User: What chemical problem does this site on MDMPI, the mycothiol maleylpyruvate isomerase from Pseudonocardiaceae, pose for a nanobody?

Target: MRAGEAPREWERLLEWWEQQRAALRAVFDRGPGAPTRLPFSSYPPVVASWARRQAHEAAIHRVDAELALGVETVTFDPAFAADGIDELLMLLVHRRSGWSEFSADGTVLVHAEDAGRLWSVRLAPGSAPQLAEEPFEPDVTIEGSADAVYRAVWRRPSEAKITGEVALLEPLAAP

Starting nanobody: EVQLVESGGGLVQAGGSLRLSCVASGIILDSHLIAWYRQPPGNERDWVATILGKSAQQADSVKGRFTVSRDNAKNTLYLQMNSLEPEDTATYYCWDRKNKIWGQGTLVTVSS

Predicted structure:
């Protein structure tokens, strides 16, 4: 940022940031079950869906900012991290189109140990990923703390243990 | 040799409780995904519950009534079944995903 333009840049950034905070607050003041017109077809059309989406975007971008600054990144609470894993696998991934071009065939186990959460995902050629309660024999496993697994499914540096056919994880990347 | 042996089945009246055991030999249960399945008479095998480490899941049909737990010292998995209903009548199996092995099964009969 050039010194002669920094005050104007900062003022515009602060104004923009305040506008985003105000817009977010107005949405939340309507209540979590209030209807909304979301651009995300895989999500329920309620305020809670928008809030959930924004919370996890903000969390991941915070990690990106911390990494760019070279500082210690935040450690997310297990319940929050597990919700982020669930939001990605259940809803966000399904915003991707073009599943007919995908050839991945296999099973994925995602385990957030300290949150007590498991996700079993079946990948079939030409189909979107399918979540099930029933365990499948995994071709690839992602496991660790909820924080570590959350970072891993978002393709950020992580302590999570990934074993098996890592290439099968491509369909589960955030769009 | 890796083996899973179920026990604790029997006849019980509706509303009653049973505790099933799955004793493992040749493996250490703590690191394995182990699941309970059941096969009602004349039907296919249905998933009931899963345990991996401290994480557990139950099928919706048994949620709130069945609880899975593990005793690592005894290398034993348990299925506590409460508020039993006639539709819970089945042969119950434990399954080790890593080794792809089943136990022999234990029959649970729930009478009305």
């Amino acid at each position: 940022m050039r010194a002669g333009e920094a005050p104007r840049e900062w003022e515009r950034l602060l104004e923009w940031w305040e506008q985003q905070r105000a817009a977010l607050r107005a949405v939340f003041d309507r209540g979590p079950g209030a209807p909304t017109r979301l651009p995300f077809s895989s999500y329920p059309p309620v305020v809670a869906s928008w809030a959930r989406r924004q919370a996890h975007e903000a969390a991941i971008h915070r990690v990106d900012a911390e990494l760019a600054l070279g500082v210690e990144t935040v450690t997310f609470d297990p319940a929050f991290a597990a919700d982020g894993i669930d939001e990605l696998l259940m809803l966000l991934v399904h915003r991707r189109s073009g599943w007919s071009e995908f050839s991945a065939d296999g099973t994925v186990l995602v385990h957030a140990e300290d949150a007590g959460r498991l996700w079993s995902v079946r990948l079939a050629p030409g189909s979107a990923p399918q979540l099930a309660e029933e365990p499948f024999e995994p071709d690839v496993t992602i496991e660790g703390s909820a924080d570590a697994v959350y970072r891993a499914v978002w393709r950020r540096p992580s302590e999570a243990k990934i074993t098996g056919e890592v290439a099968l994880l491509e369909p589960l990347a955030a769009p | 040799e890796v083996q899973l042996v179920e026990s604790g089945g029997g006849l019980v009246q509706a509303g009653g409780s049973l505790r099933l055991s799955c004793v493992a030999s040749g493996i250490i249960l703590d690191s394995h995904l182990i699941a309970w399945y059941r096969q009602p008479p004349g039907n296919e095998r249905d998933w009931v519950a899963t345990i991996l480490g401290k994480s557990a899941q139950q099928a919706d049909s048994v949620k709130g009534r069945f609880t899975v737990s593990r005793d690592n010292a005894k290398n034993t998995l348990y299925l506590q079944m409460n508020s039993l209903e006639p539709e819970d009548t089945a042969t119950y199996y434990c399954w080790d995903r890593k080794n792809k092995i089943w136990g022999q099964g234990t029959l649970v009969t729930v009478s009305s």

Advisor: It mixes greasy and acidic surfaces. The target's strands present L109, H111, L118 and E143, while a loop from E133 to P138 sets prolines and a phenylalanine among glutamates. A binder must cover the nonpolar parts without stranding the charges. All structures and outcomes here are computed, not measured. Numbering is sequential along each chain, without an antibody scheme.

User: The first round makes the binder replacements S55T, Q58Y and R97S. In CDR2, S55 hydrogen-bonds to the target's H111 and touches G116 and L118, while Q58 grazes E133. In CDR3, R97 lies along F136 to P138, bonding to the F136 backbone. What happens?

Advisor: The variant is predicted to bind much more tightly and becomes the baseline. T55 keeps the hydrogen bond and adds contact with R117, and the binder's L33 reaches L109. Y58 and S97 only skim the target. Threonine's extra methyl may improve the fit, or losing arginine may let the binder settle, but the effects cannot be separated.

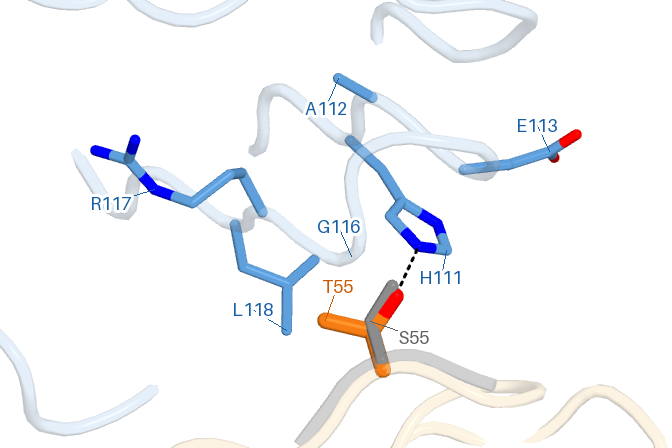
S55T beside the target's H111, G116, R117 and L118, with the old side chain gray, the new one orange and target residues blue. Here and below, any dashes link polar atoms that lie close in one sampled model; the discussion ignores those that don't recur across predictions.

User: What about L33F, L52H and Y58V? L33 in CDR1 touches L109 and P135, L52 in CDR2 covers H111 and L118, and Y58 brushes E133.

Advisor: The calculation strongly disfavors them. F33 adds F136, and H52 adds L109 and a hydrogen bond to E143. However, the binder's Q57 loses its bond to the L118 backbone, and its K100 leaves E137. The new rings may shift the binder at the expense of existing contacts.

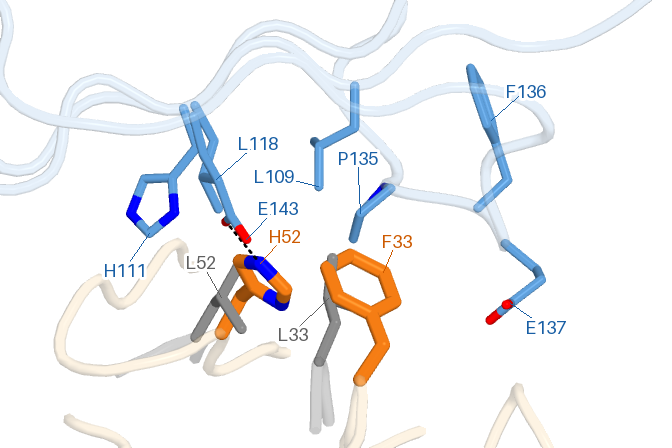
L52H and L33F with the target's L109, H111, L118, P135, F136 and E143.

User: Suppose L33F comes with S31G and H32R, two CDR1 positions that make no lasting target contact.

Advisor: Binding is predicted to be weaker. F33 keeps P135 but loses L109, K100 again leaves E137, and the other two stay off the target. Both losing variants contain F33, suggesting a poor fit without isolating it.

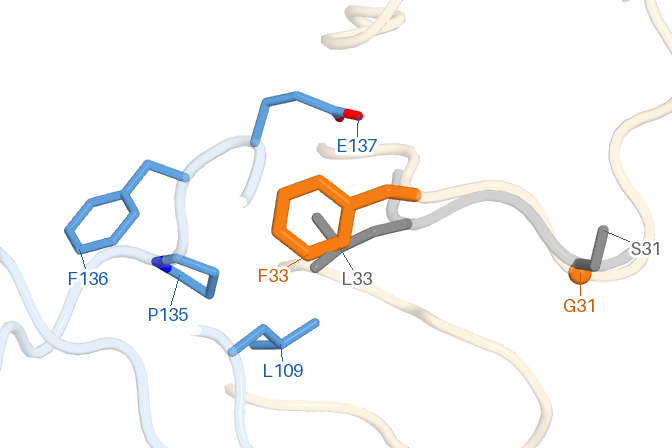
L33F and S31G with the target's L109, P135 and F136.

User: Next come L52Y and G53Y. L52 rests on H111 and L118, and G53 has no stable contact.

Advisor: This pair is favored and becomes the baseline. Y52 spans L109, H111 and L118 and hydrogen-bonds to E143, while Y53 leans on H111. The binder's S97 and K98 engage E137 as K100 lets go. Tyrosine plausibly suits a greasy patch with an acid at its edge, though the two replacements share the credit.

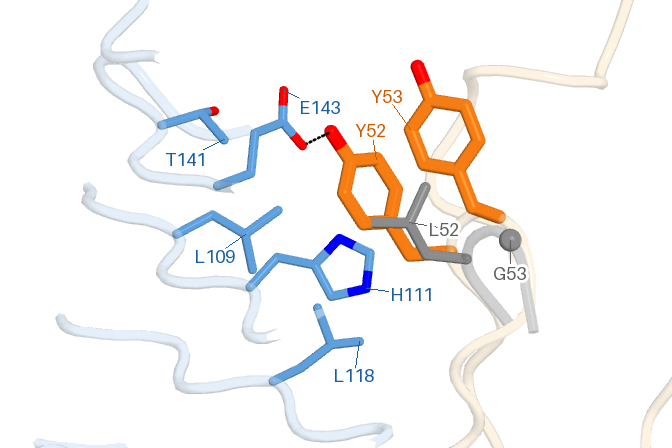
L52Y and G53Y with the target's L109, H111, L118 and E143.

User: And L33I, I34L and S97A? L33 touches L109 and P135, I34 is off the interface, and S97 now hydrogen-bonds to E137.

Advisor: The design is predicted to bind more tightly, so all three carry forward. I33 trades L109 for P138 while keeping P135, and L34 stays off the target. A97 still touches E137, although the hydrogen bonds from position 97 and the K98 backbone disappear. Nonpolar fit against the prolines may outweigh those bonds.

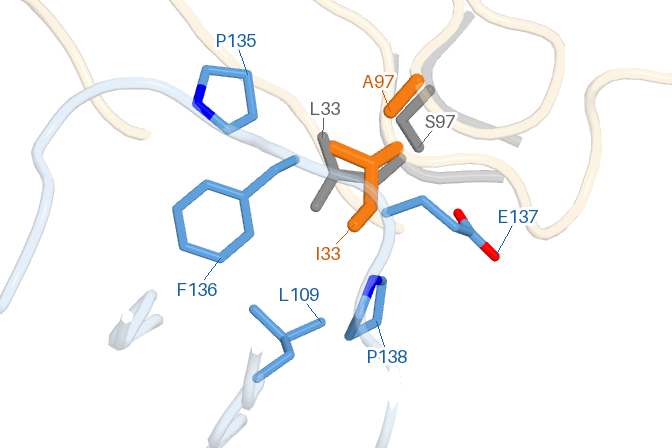
L33I and S97A with the target's L109, P135, E137 and P138.

User: How do Y52F, Y53E and T55G fare? All three old residues touch H111, with Y52 hydrogen-bonded to E143 and T55 to H111.

Advisor: They are heavily disfavored, and no reliable binding arrangement emerges. Both bonding hydroxyls vanish and an acid approaches an already acidic site, any of which could contribute.

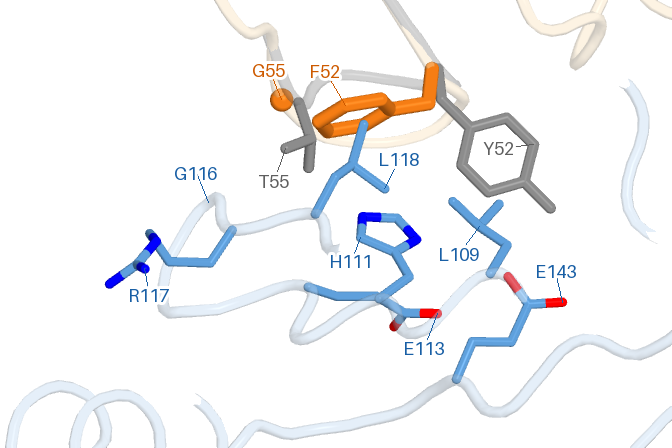
Y52F and T55G, laid onto the baseline's pose, near the target's H111, L118 and E143.

User: Consider I33F, Y52L and A97K. I33 sits on P135 and P138, Y52 on the strand patch, and A97 against E137.

Advisor: Predicted binding is far weaker, with no trustworthy placement. Leucine cannot hydrogen-bond to E143, and two larger side chains may crowd the target's loop. Lysine's possible attraction to E137 does not rescue the combination.

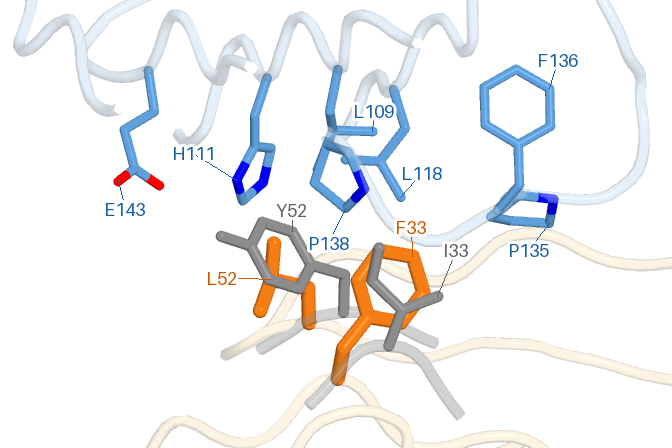
Y52L and I33F with the target's L109, H111, P135, P138 and E143.

User: What of Y52P, T55E and K98R? Y52 and T55 both cover H111 and L118, and K98 lies against E137.

Advisor: The calculation strongly disfavors this set and cannot place it with confidence. Arginine preserves the charge, so the likelier causes are proline constraining CDR2 and glutamate putting a charge where threonine fits closely.

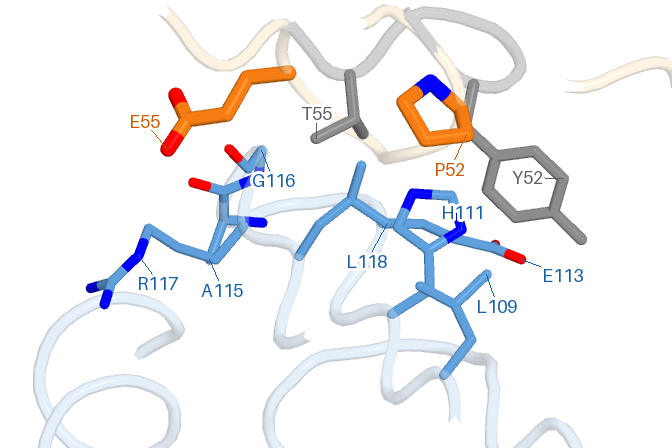
Y52P and T55E, laid onto the baseline's pose, near the target's H111, G116 and L118.

User: The next round pairs Y52K with N99A. Y52 bonds to E143, whereas N99 in CDR3 has no persistent contact.

Advisor: It is predicted to bind more weakly. K52 still lies across L109, H111 and L118 but forms neither a hydrogen bond nor a salt bridge with E143. Since A99 stays off the target, the loss probably comes from position 52, where opposite charge seems a poor substitute for a ring and hydroxyl.

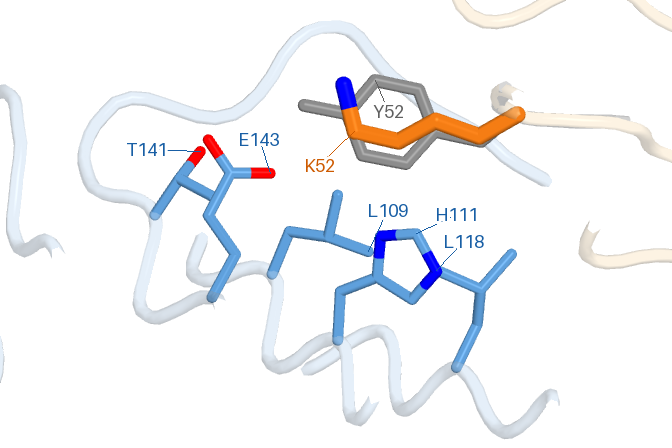
Y52K with the target's L109, H111, L118 and E143.

User: What if Y52L and A97K accompany A56T? Y52 covers the strands, A97 touches E137, and A56 just brushes G116.

Advisor: Again binding is expected to be much weaker, and the placement is uncertain. Y52L and A97K now lose with two different partners, which casts suspicion on the pair without distinguishing between them.

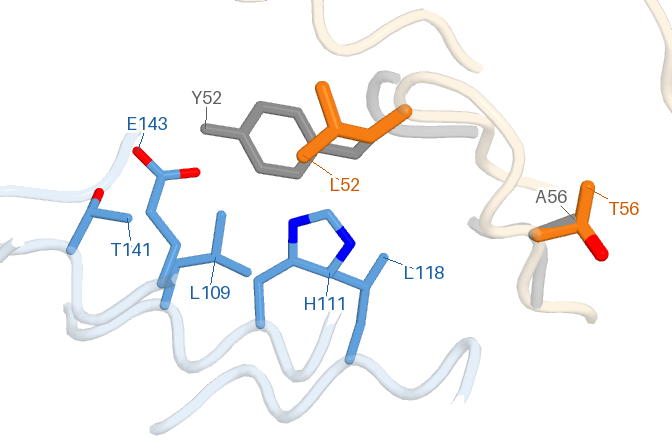
Y52L and A56T with the target's L109, H111, L118 and E143.

User: Then Y52V, T55V and K98I, where the old residues meet E143, H111 and E137, respectively?

Advisor: These are sharply disfavored, with no dependable model of the complex. Valine mimics threonine's shape but cannot hydrogen-bond to H111. All three replacements remove polar groups beside polar target residues, a plausible shared cost.

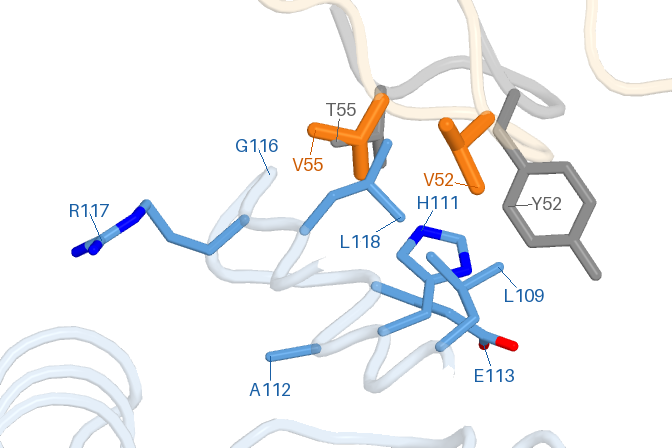
Y52V and T55V, laid onto the baseline's pose, near the target's L109, H111 and L118.

User: How about A56I, W95F and A97I? A56 grazes G116, W95 in CDR3 rests on P135, and A97 meets E137.

Advisor: The variant is predicted to bind far more weakly. I97 spreads over P135, F136 and E137, but F95 and I56 hold no contact, and the binder's I33 loses P138. Bulk at 97 may displace its neighbors, while phenylalanine may be too short to replace tryptophan.

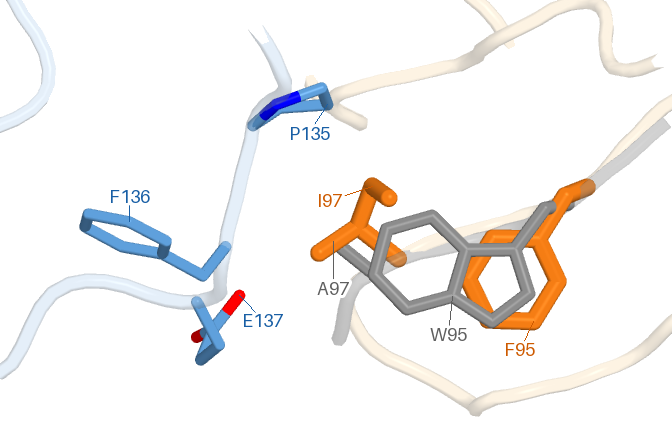
A97I and W95F with the target's P135, F136 and E137.

User: And T50D with A97G? T50 in CDR2 touches P135, and A97 touches E137.

Advisor: The calculation disfavors them. D50 keeps P135, G97 nearly loses E137, and Q57's bond to the L118 backbone disappears. Aspartate may be unwelcome beside this acidic loop, and glycine gives up alanine's small packing surface.

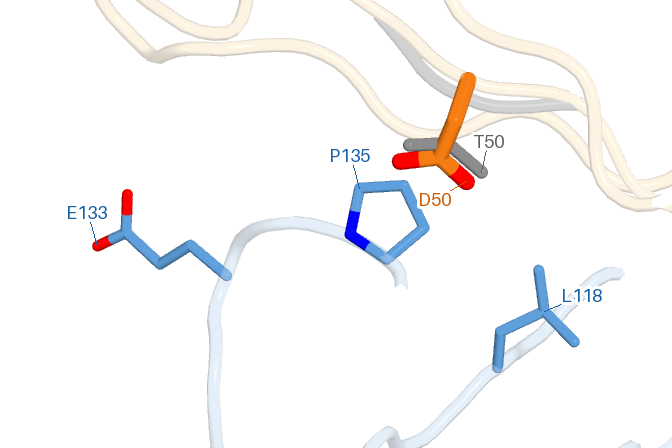
T50D with the target's L118, E133 and P135.

User: Take A56G, Q57M and K98L. A56 skims G116, Q57 hydrogen-bonds to the L118 backbone, and K98 contacts E137.

Advisor: Much weaker binding is predicted, without a convincing orientation. Methionine lacks glutamine's hydrogen-bonding amide, leucine removes a positive charge near E137, and glycine may loosen CDR2. Their individual costs are unknown.

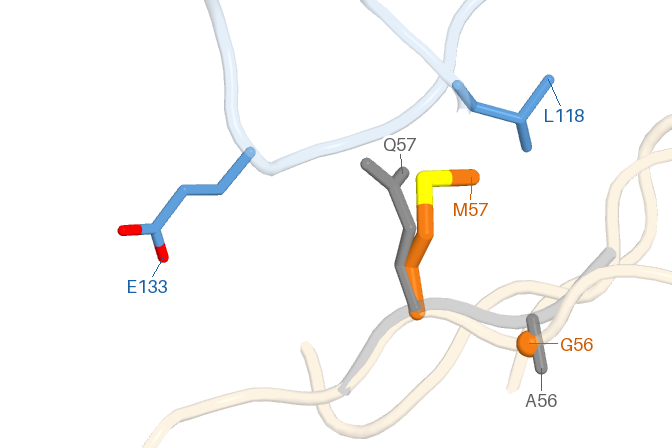
Q57M and A56G, laid onto the baseline's pose, near the target's L118 and E133.

User: What do Y52F, T55N and K98I do? Y52 bonds to E143, T55 bonds to H111, and K98 lies on E137.

Advisor: They are strongly disfavored, and the binder's position is unresolved. Phenylalanine keeps the ring without the hydroxyl, asparagine is polar but shaped differently from threonine, and isoleucine is uncharged. A role for the Y52 hydroxyl fits this result, though it is never removed alone.

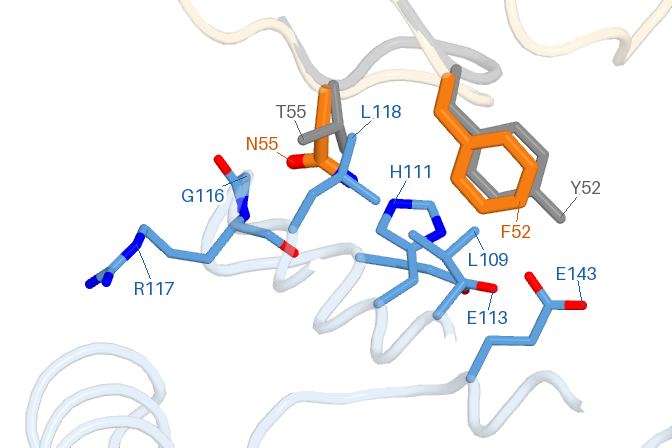
Y52F and T55N, laid onto the baseline's pose, near the target's H111, L118 and E143.

User: Which design comes out best overall?

Advisor: The baseline from round five, carrying L33I, I34L, L52Y, G53Y, S55T, Q58Y and R97A. It is predicted to bind much more tightly than the start, with a confidently modelled interface.

Final nanobody: EVQLVESGGGLVQAGGSLRLSCVASGIILDSHILAWYRQPPGNERDWVATIYYKTAQYADSVKGRFTVSRDNAKNTLYLQMNSLEPEDTATYYCWDAKNKIWGQGTLVTVSS

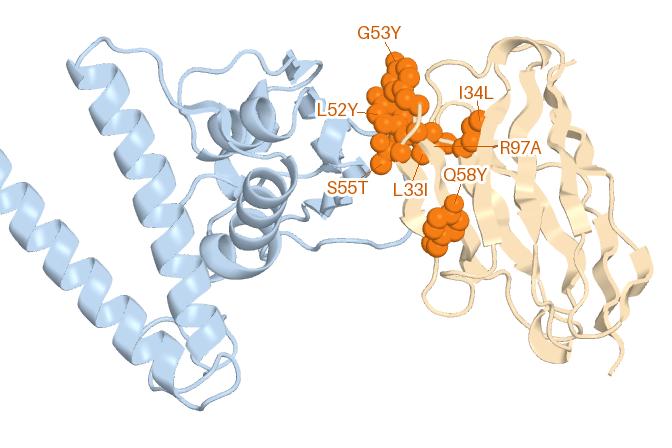
The final complex, with the target pale blue, the binder pale orange and side chains differing from the start as orange spheres.

User: So what does this target want from a binder?

Advisor: On the strands, the predictions favor CDR2 side chains that combine packing with hydrogen bonding: Y52 across L109, H111 and L118 to E143, T55 at H111, and Q57 at the L118 backbone, with Y53 adding cover over H111.

On the loop, they favor nonpolar contact with P135 from the binder's I33, T50 and W95, and a small A97 beside K98 at E137. Framework residues Y37, bonded to E134, and W47, along E133 to P135, support this side but are never varied.

The calculation disfavors combinations that replace Y52, strip the polar groups from 55 or 57, add acids to CDR2, or put phenylalanine at 33 or bulk at 97. Because the replacements come in groups, each single-position preference remains an inference.